User: The target is a DUF433 domain-containing protein.

Target sequence: MPTTVAKYRYITKDTMIHGGEPVIIGTRFPVRSVVFYTVKEGMLPEELVKEFPQLTLAAIYEALSYYYDHRDEIDSLLAVGKFTVL

Starting binder: SVLEELAESFRPLMKRAREILANPKEGSRGEIYDLLFSWVTELLAKVRDKLGGESESFLRLNDAADFAMAHPLIPGVLDNLEEAFEEYMKSQ

This is the structural model for those sequences.
Amino acid sequence: MPTTVAKYRYITKDTMIHGGEPVIIGTRFPVRSVVFYTVKEGMLPEELVKEFPQLTLAAIYEALSYYYDHRDEIDSLLAVGKFTVL
Amino acid sequence: SVLEELAESFRPLMKRAREILANPKEGSRGEIYDLLFSWVTELLAKVRDKLGGESESFLRLNDAADFAMAHPLIPGVLDNLEEAFEEYMKSQ
């Protein structure tokens, strides 16, 4: 069952999606992928929306807000190596 | 069956995804995302209902599908989804 993260409008956790890591509501797009594309790859949020039109700037900026409040969680998800070895 | 229908629709979807991947442009990631979304959602719901969300088969498919949805241009990600689906179908 999906569970909305208490103080976030656009972030939810659903064990059916990426093992329950935080994702943007209504999508399978995880917060760590927002961080990967913007923070790691240098894509602007506006460019990310053009690439994935089902995302909104509001959801992307909230995902970044989530990241900066939960750095250990998201950095650990990025560090499992799936983004560099696939 | 529903699984047979999903298997029949998978081949055209993967063919189209690989065509996009062969000449990617701005928006190609989102195009592949839209292409796969309904199929992935239906498949994972069915597999979870049948085997449970903690089964090895579900976890394998879920991981492969979620990577394909968010990162289709990373090399091998679409192949990994195809392999995961074929492994599941052989086990059925």

Model: Every structure and outcome here is predicted, and none is measured.

User: The first candidate makes binder edits E26G and R29A. E26 grazes target K50 and E51, while R29 salt-bridges to E51 and touches Y37 and F52. What happens?

Model: The pair is predicted to weaken binding greatly, leaving no reliable pose. Losing arginine's charge and reach is a plausible cause.

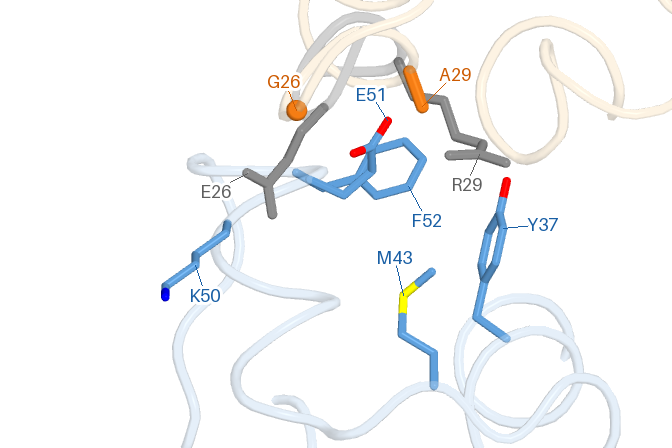
R29A and E26G near target Y37, K50 and E51, with old side chains gray, new ones orange and target residues blue. Only one of the repeated predictions is pictured each time, with dashes for its possible hydrogen bonds; the text goes by what most predictions agree on, which may be fewer bonds.

User: Back on the starting design, what about G30D and Y33F? G30 hydrogen-bonds to target E51, backbone to backbone. Y33 bonds to target R28's backbone and rests against F52 and Q54.

Model: Binding is predicted to weaken sharply, and placement becomes uncertain. Aspartate may crowd the close backbone approach, and phenylalanine lacks the bonding hydroxyl.

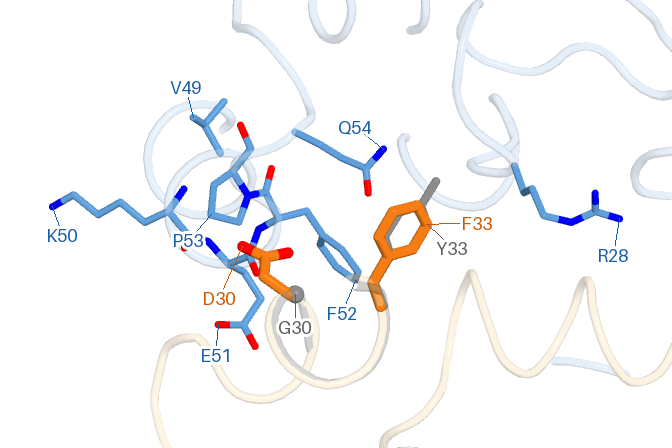
Y33F and G30D, overlaid on the earlier pose, near target R28, E51 and F52.

User: And D63Q with A70R? D63 salt-bridges to target K82, while A70 touches target F29 and bonds to Y37 through its backbone.

Model: These are predicted to weaken binding severely, with no dependable pose. Arginine may not fit alanine's space, and glutamine gives up the charge pair.

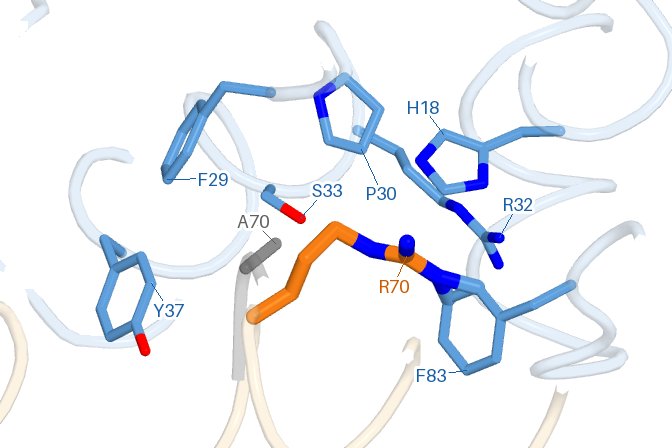
A70R near target F29, P30 and Y37.

User: Next are G27Y and V77Y. G27's backbone bonds to target E51, and V77 touches target L86.

Model: This candidate is predicted to weaken binding greatly. Its contacts are unresolved, but either ring could be too bulky.

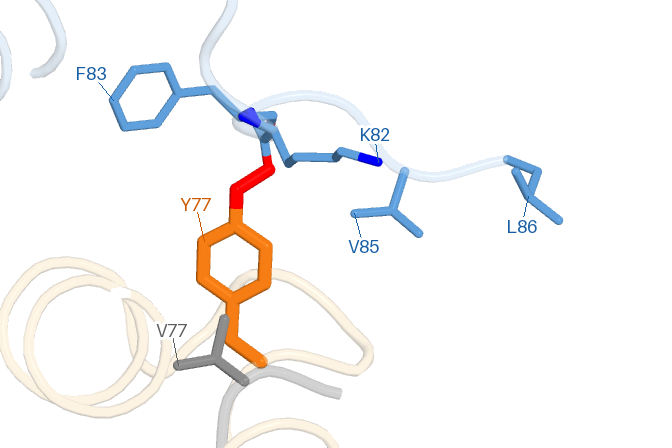
V77Y near target F83, V85 and L86.

User: What of R48N and A70Y, which replace residues lying against target M16 and F29, respectively?

Model: They are predicted to weaken binding, and no clear pose emerges. Crowding at binder position 70 is again possible.

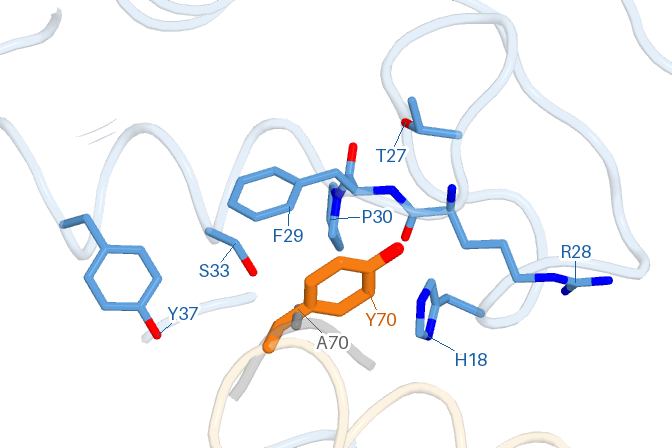
A70Y near target H18, F29 and Y37.

User: How about Y33W and F37E? Y33 bonds to the backbone of target R28, a residue that binder F37 only brushes.

Model: Binding is predicted to weaken, without a trustworthy pose. Tryptophan may fit poorly in tyrosine's place, or position 37 may need its ring.

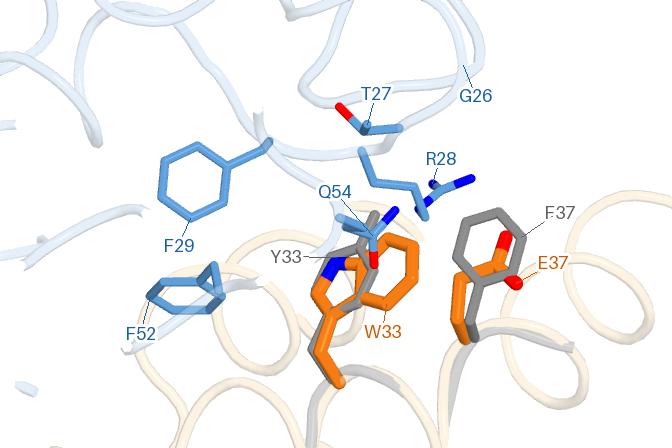
Y33W and F37E, overlaid on the earlier pose, near target R28, F52 and Q54.

User: Then R29W and I74F? R29 pairs with target E51, and I74 leans on target L86.

Model: Together they are predicted to weaken binding substantially. Placement is uncertain, perhaps because tryptophan cannot replace the salt bridge.

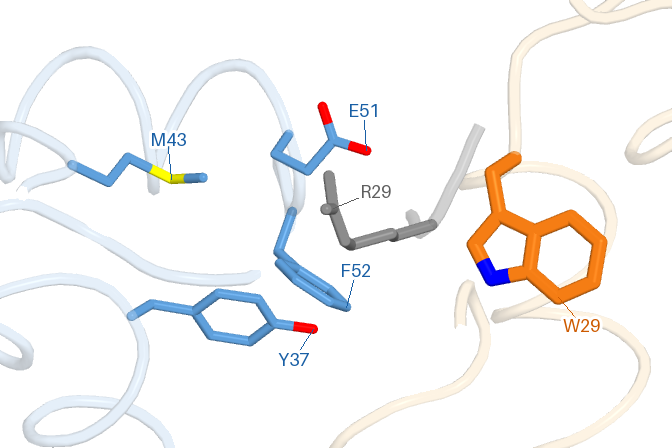
R29W, overlaid on the earlier pose, near target Y37, E51 and F52.

User: What about R48A and S57T? R48, in the second helix, touches target M16. S57, in the third, has no steady target contact.

Model: This pair is predicted to strengthen binding, giving the best design so far. A48 still touches M16, and T57 makes no lasting contact. Binder D63 and M69 gain packing against target K82 and R28, respectively. A small nonpolar residue may suit methionine better than arginine does, though neither edit is tested alone.

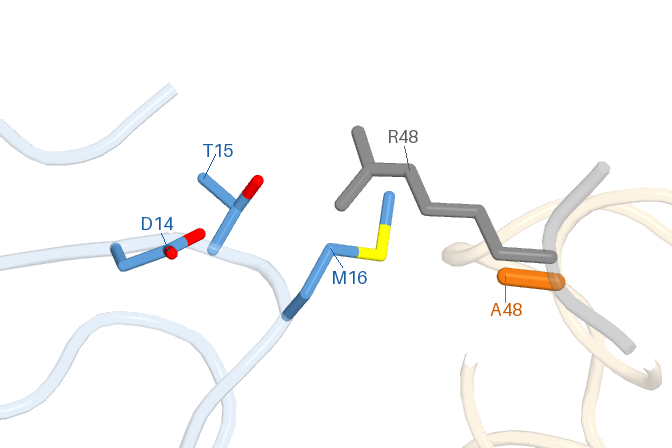
R48A near target D14, T15 and M16.

User: Keeping those, what do F37Y and V40T do? Both old residues now lie against target R28.

Model: They are predicted to strengthen binding and join the best design so far. Both new residues still pack against R28, so the contacts do not explain the gain. Their hydroxyls might suit its polar surroundings while preserving shape.

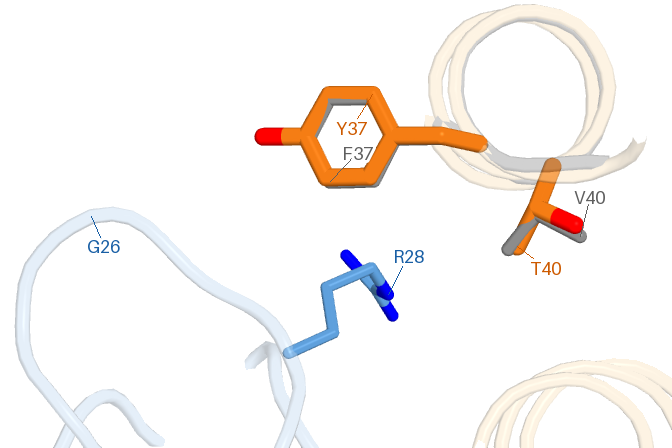
F37Y and V40T near target G26 and R28.

User: From there, E26F and F67L? E26 rests on target K50, and F67 on target K82 and F83.

Model: Binding is predicted to weaken markedly, with no settled pose. Losing an acid near lysine, or aromatic packing against F83, could be responsible.

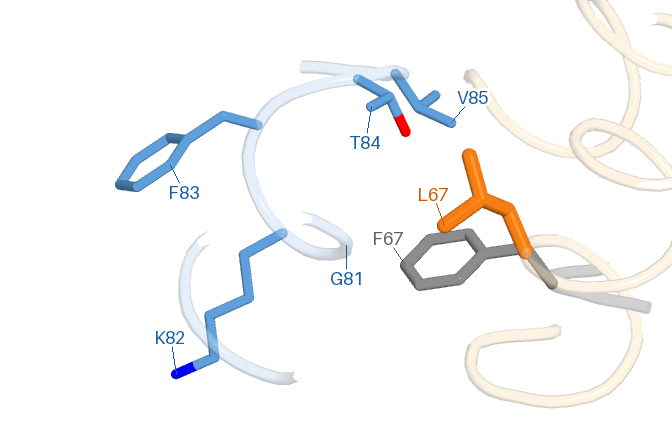
F67L near target K82, F83 and V85.

User: And I74E with Q92N? Loop residue I74 now touches target F83, while terminal Q92 has no steady partner.

Model: The edits are predicted to strengthen binding, so both enter the best design so far. E74 packs against target F36. Binder Y33 moves its hydrogen bond from target R28's backbone to T27's and gains contact with F29, while binder Y37 bonds to target G26's backbone. Binder F58 loses target M16, and binder H71 loses its bond to target Y37. A small shift may seat the binder's tyrosines better.

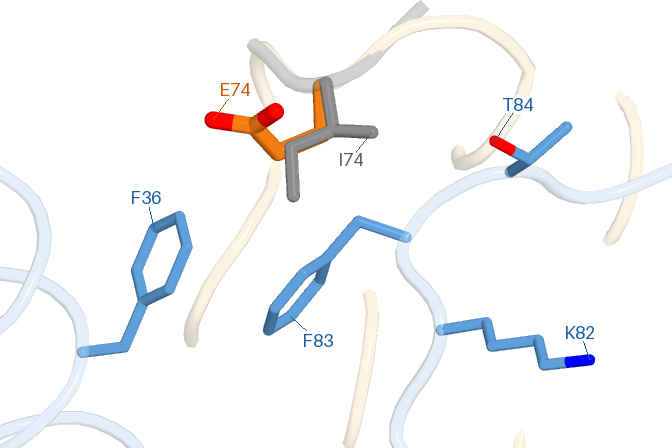
I74E near target F36 and F83.

User: On that design, what of R29E and F67M? R29 still salt-bridges to target E51, and F67 touches target F83.

Model: They are predicted to weaken binding greatly, leaving the pose unresolved. E29 probably repels E51, and methionine may replace the ring poorly.

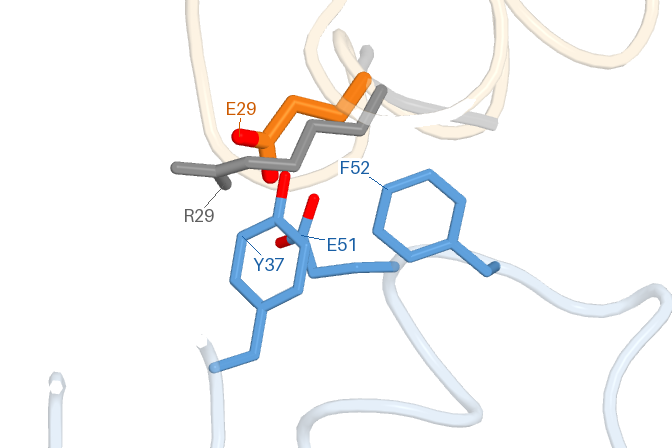
R29E near target Y37, E51 and F52.

User: Next come E42K and D63N. Neither old residue steadily contacts the target at this stage.

Model: Binding is predicted to weaken sharply. Neither replacement makes steady contact either, but binder Y33 and Y37 lose their bonds to the target backbone, and Y33 leaves target F29. Binder F58, N62 and F67 gain contacts with target M16, R28 and R32, respectively. The more positive charge might shift the binder, though no direct contact explains this.

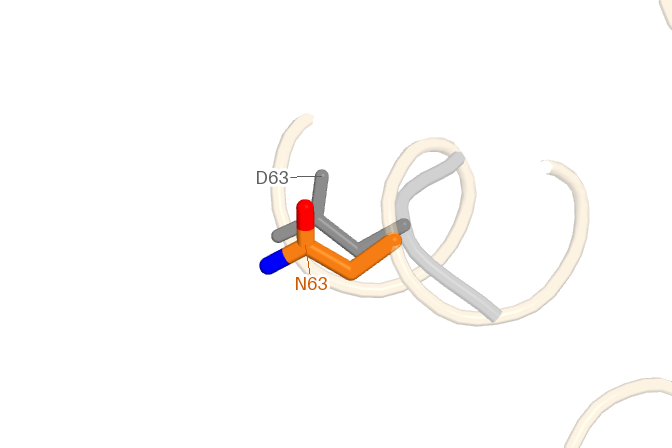
D63N, with no target residue close enough to draw.

User: What about G27H and Y33T? G27 skims target K50 and E51, while Y33 sits among target T27, F29, F52 and Q54.

Model: This candidate is predicted to weaken binding severely and has no reliable placement. Threonine is probably too short to fill tyrosine's site.

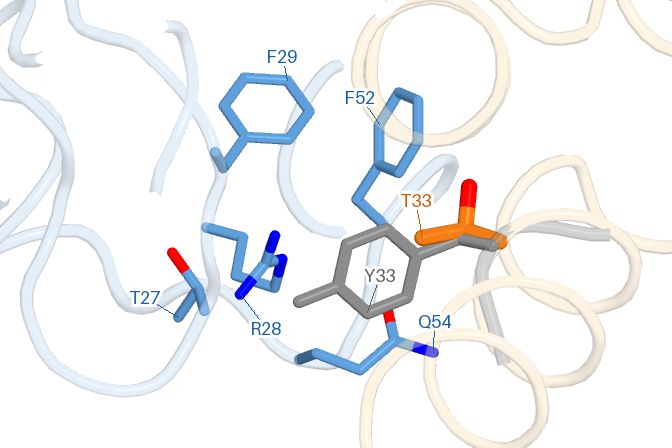
Y33T, overlaid on the earlier pose, near target T27, F29, F52 and Q54.

User: And E26I with R29E, where the old residues meet target K50 and E51, respectively?

Model: These are predicted to weaken binding greatly, with no clear pose. Charge reversal beside E51 is again a suspect, although R29E is never tested alone.

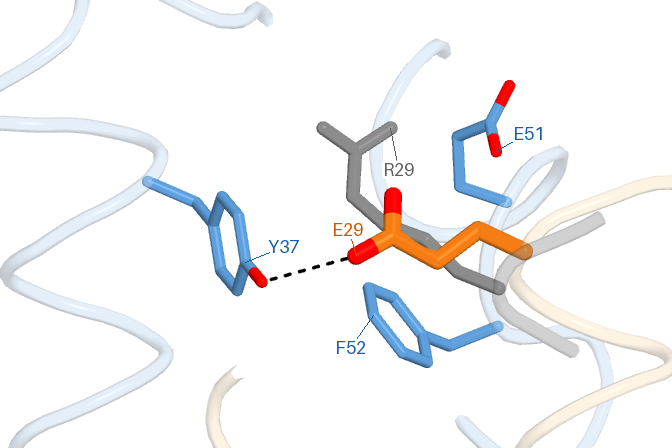
R29E beside target Y37, E51 and F52.

User: How do P75T and E83D fare? P75 grazes target V85, and E83 has no steady target contact.

Model: Binding is predicted to weaken substantially. Neither new residue holds a target contact. Binder Y33 and Y37 again lose their bonds to the target backbone, while binder N62 and D66 gain contacts with target R28. Proline may help shape the loop, but the cause is unclear.

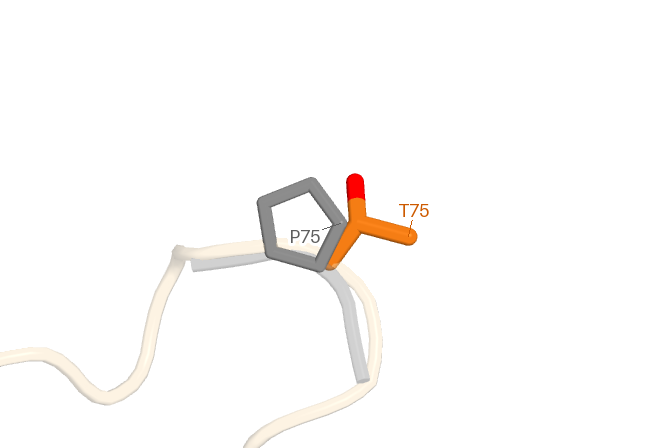
P75T, with no target residue near enough to show.

User: What about D66F and A70E? D66 salt-bridges to target R28 and bonds to H18's backbone, while A70 touches target F29.

Model: The pair is predicted to weaken binding greatly. F66 only packs against H18. E70 bonds to target H18, touches P30 and salt-bridges to R32. Binder N62 loses its bond to target M16, and binder H71 leaves target F83. The new contacts apparently cannot repay those lost.

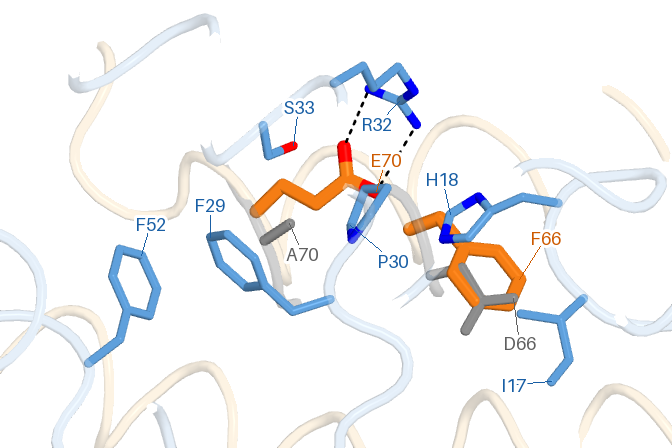
A70E and D66F near target H18, P30 and R32.

User: Which design is best overall?

Model: The one carrying F37Y, V40T, R48A, S57T, I74E and Q92N. Together these are predicted to strengthen binding greatly over the start, with a confidently modelled interface.

Final binder: SVLEELAESFRPLMKRAREILANPKEGSRGEIYDLLYSWTTELLAKVADKLGGESETFLRLNDAADFAMAHPLEPGVLDNLEEAFEEYMKSN

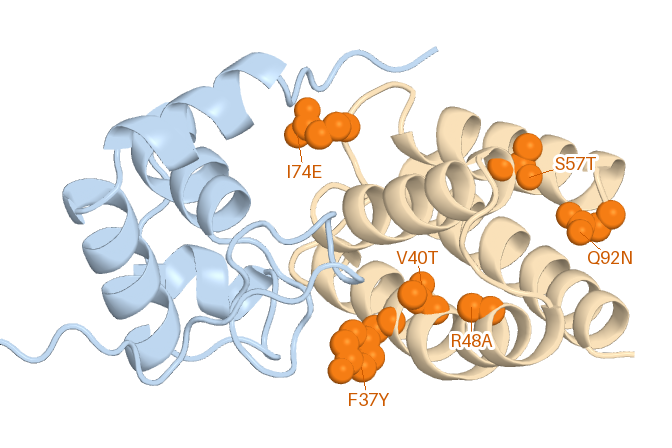
The final complex, with the target pale blue, the binder pale orange and side chains that differ from the start as orange spheres.

User: What does this target want from a binder?

Model: The edits come in pairs, so preferences at single positions are inferences. On the binder's second helix, the predictions favor arginine at 29 for target E51, glycine at 30 for a close backbone approach, and tyrosines at 33 and 37 to reach the backbone of target T27 and G26. Small residues suit 40 and 48.

In and after the third helix, they favor aspartate at 66 for target H18 and R28, phenylalanine at 67 for target F83, and alanine at 70 for target F29. Binder H71 bonds to target S33 and, like binder E74, lies against target F36.

They disfavor losing the positive charge at 29, replacing tyrosine at 33, and adding bulk at 27, 30 or 70. Even edits with little direct contact are best avoided if they unseat the two tyrosines.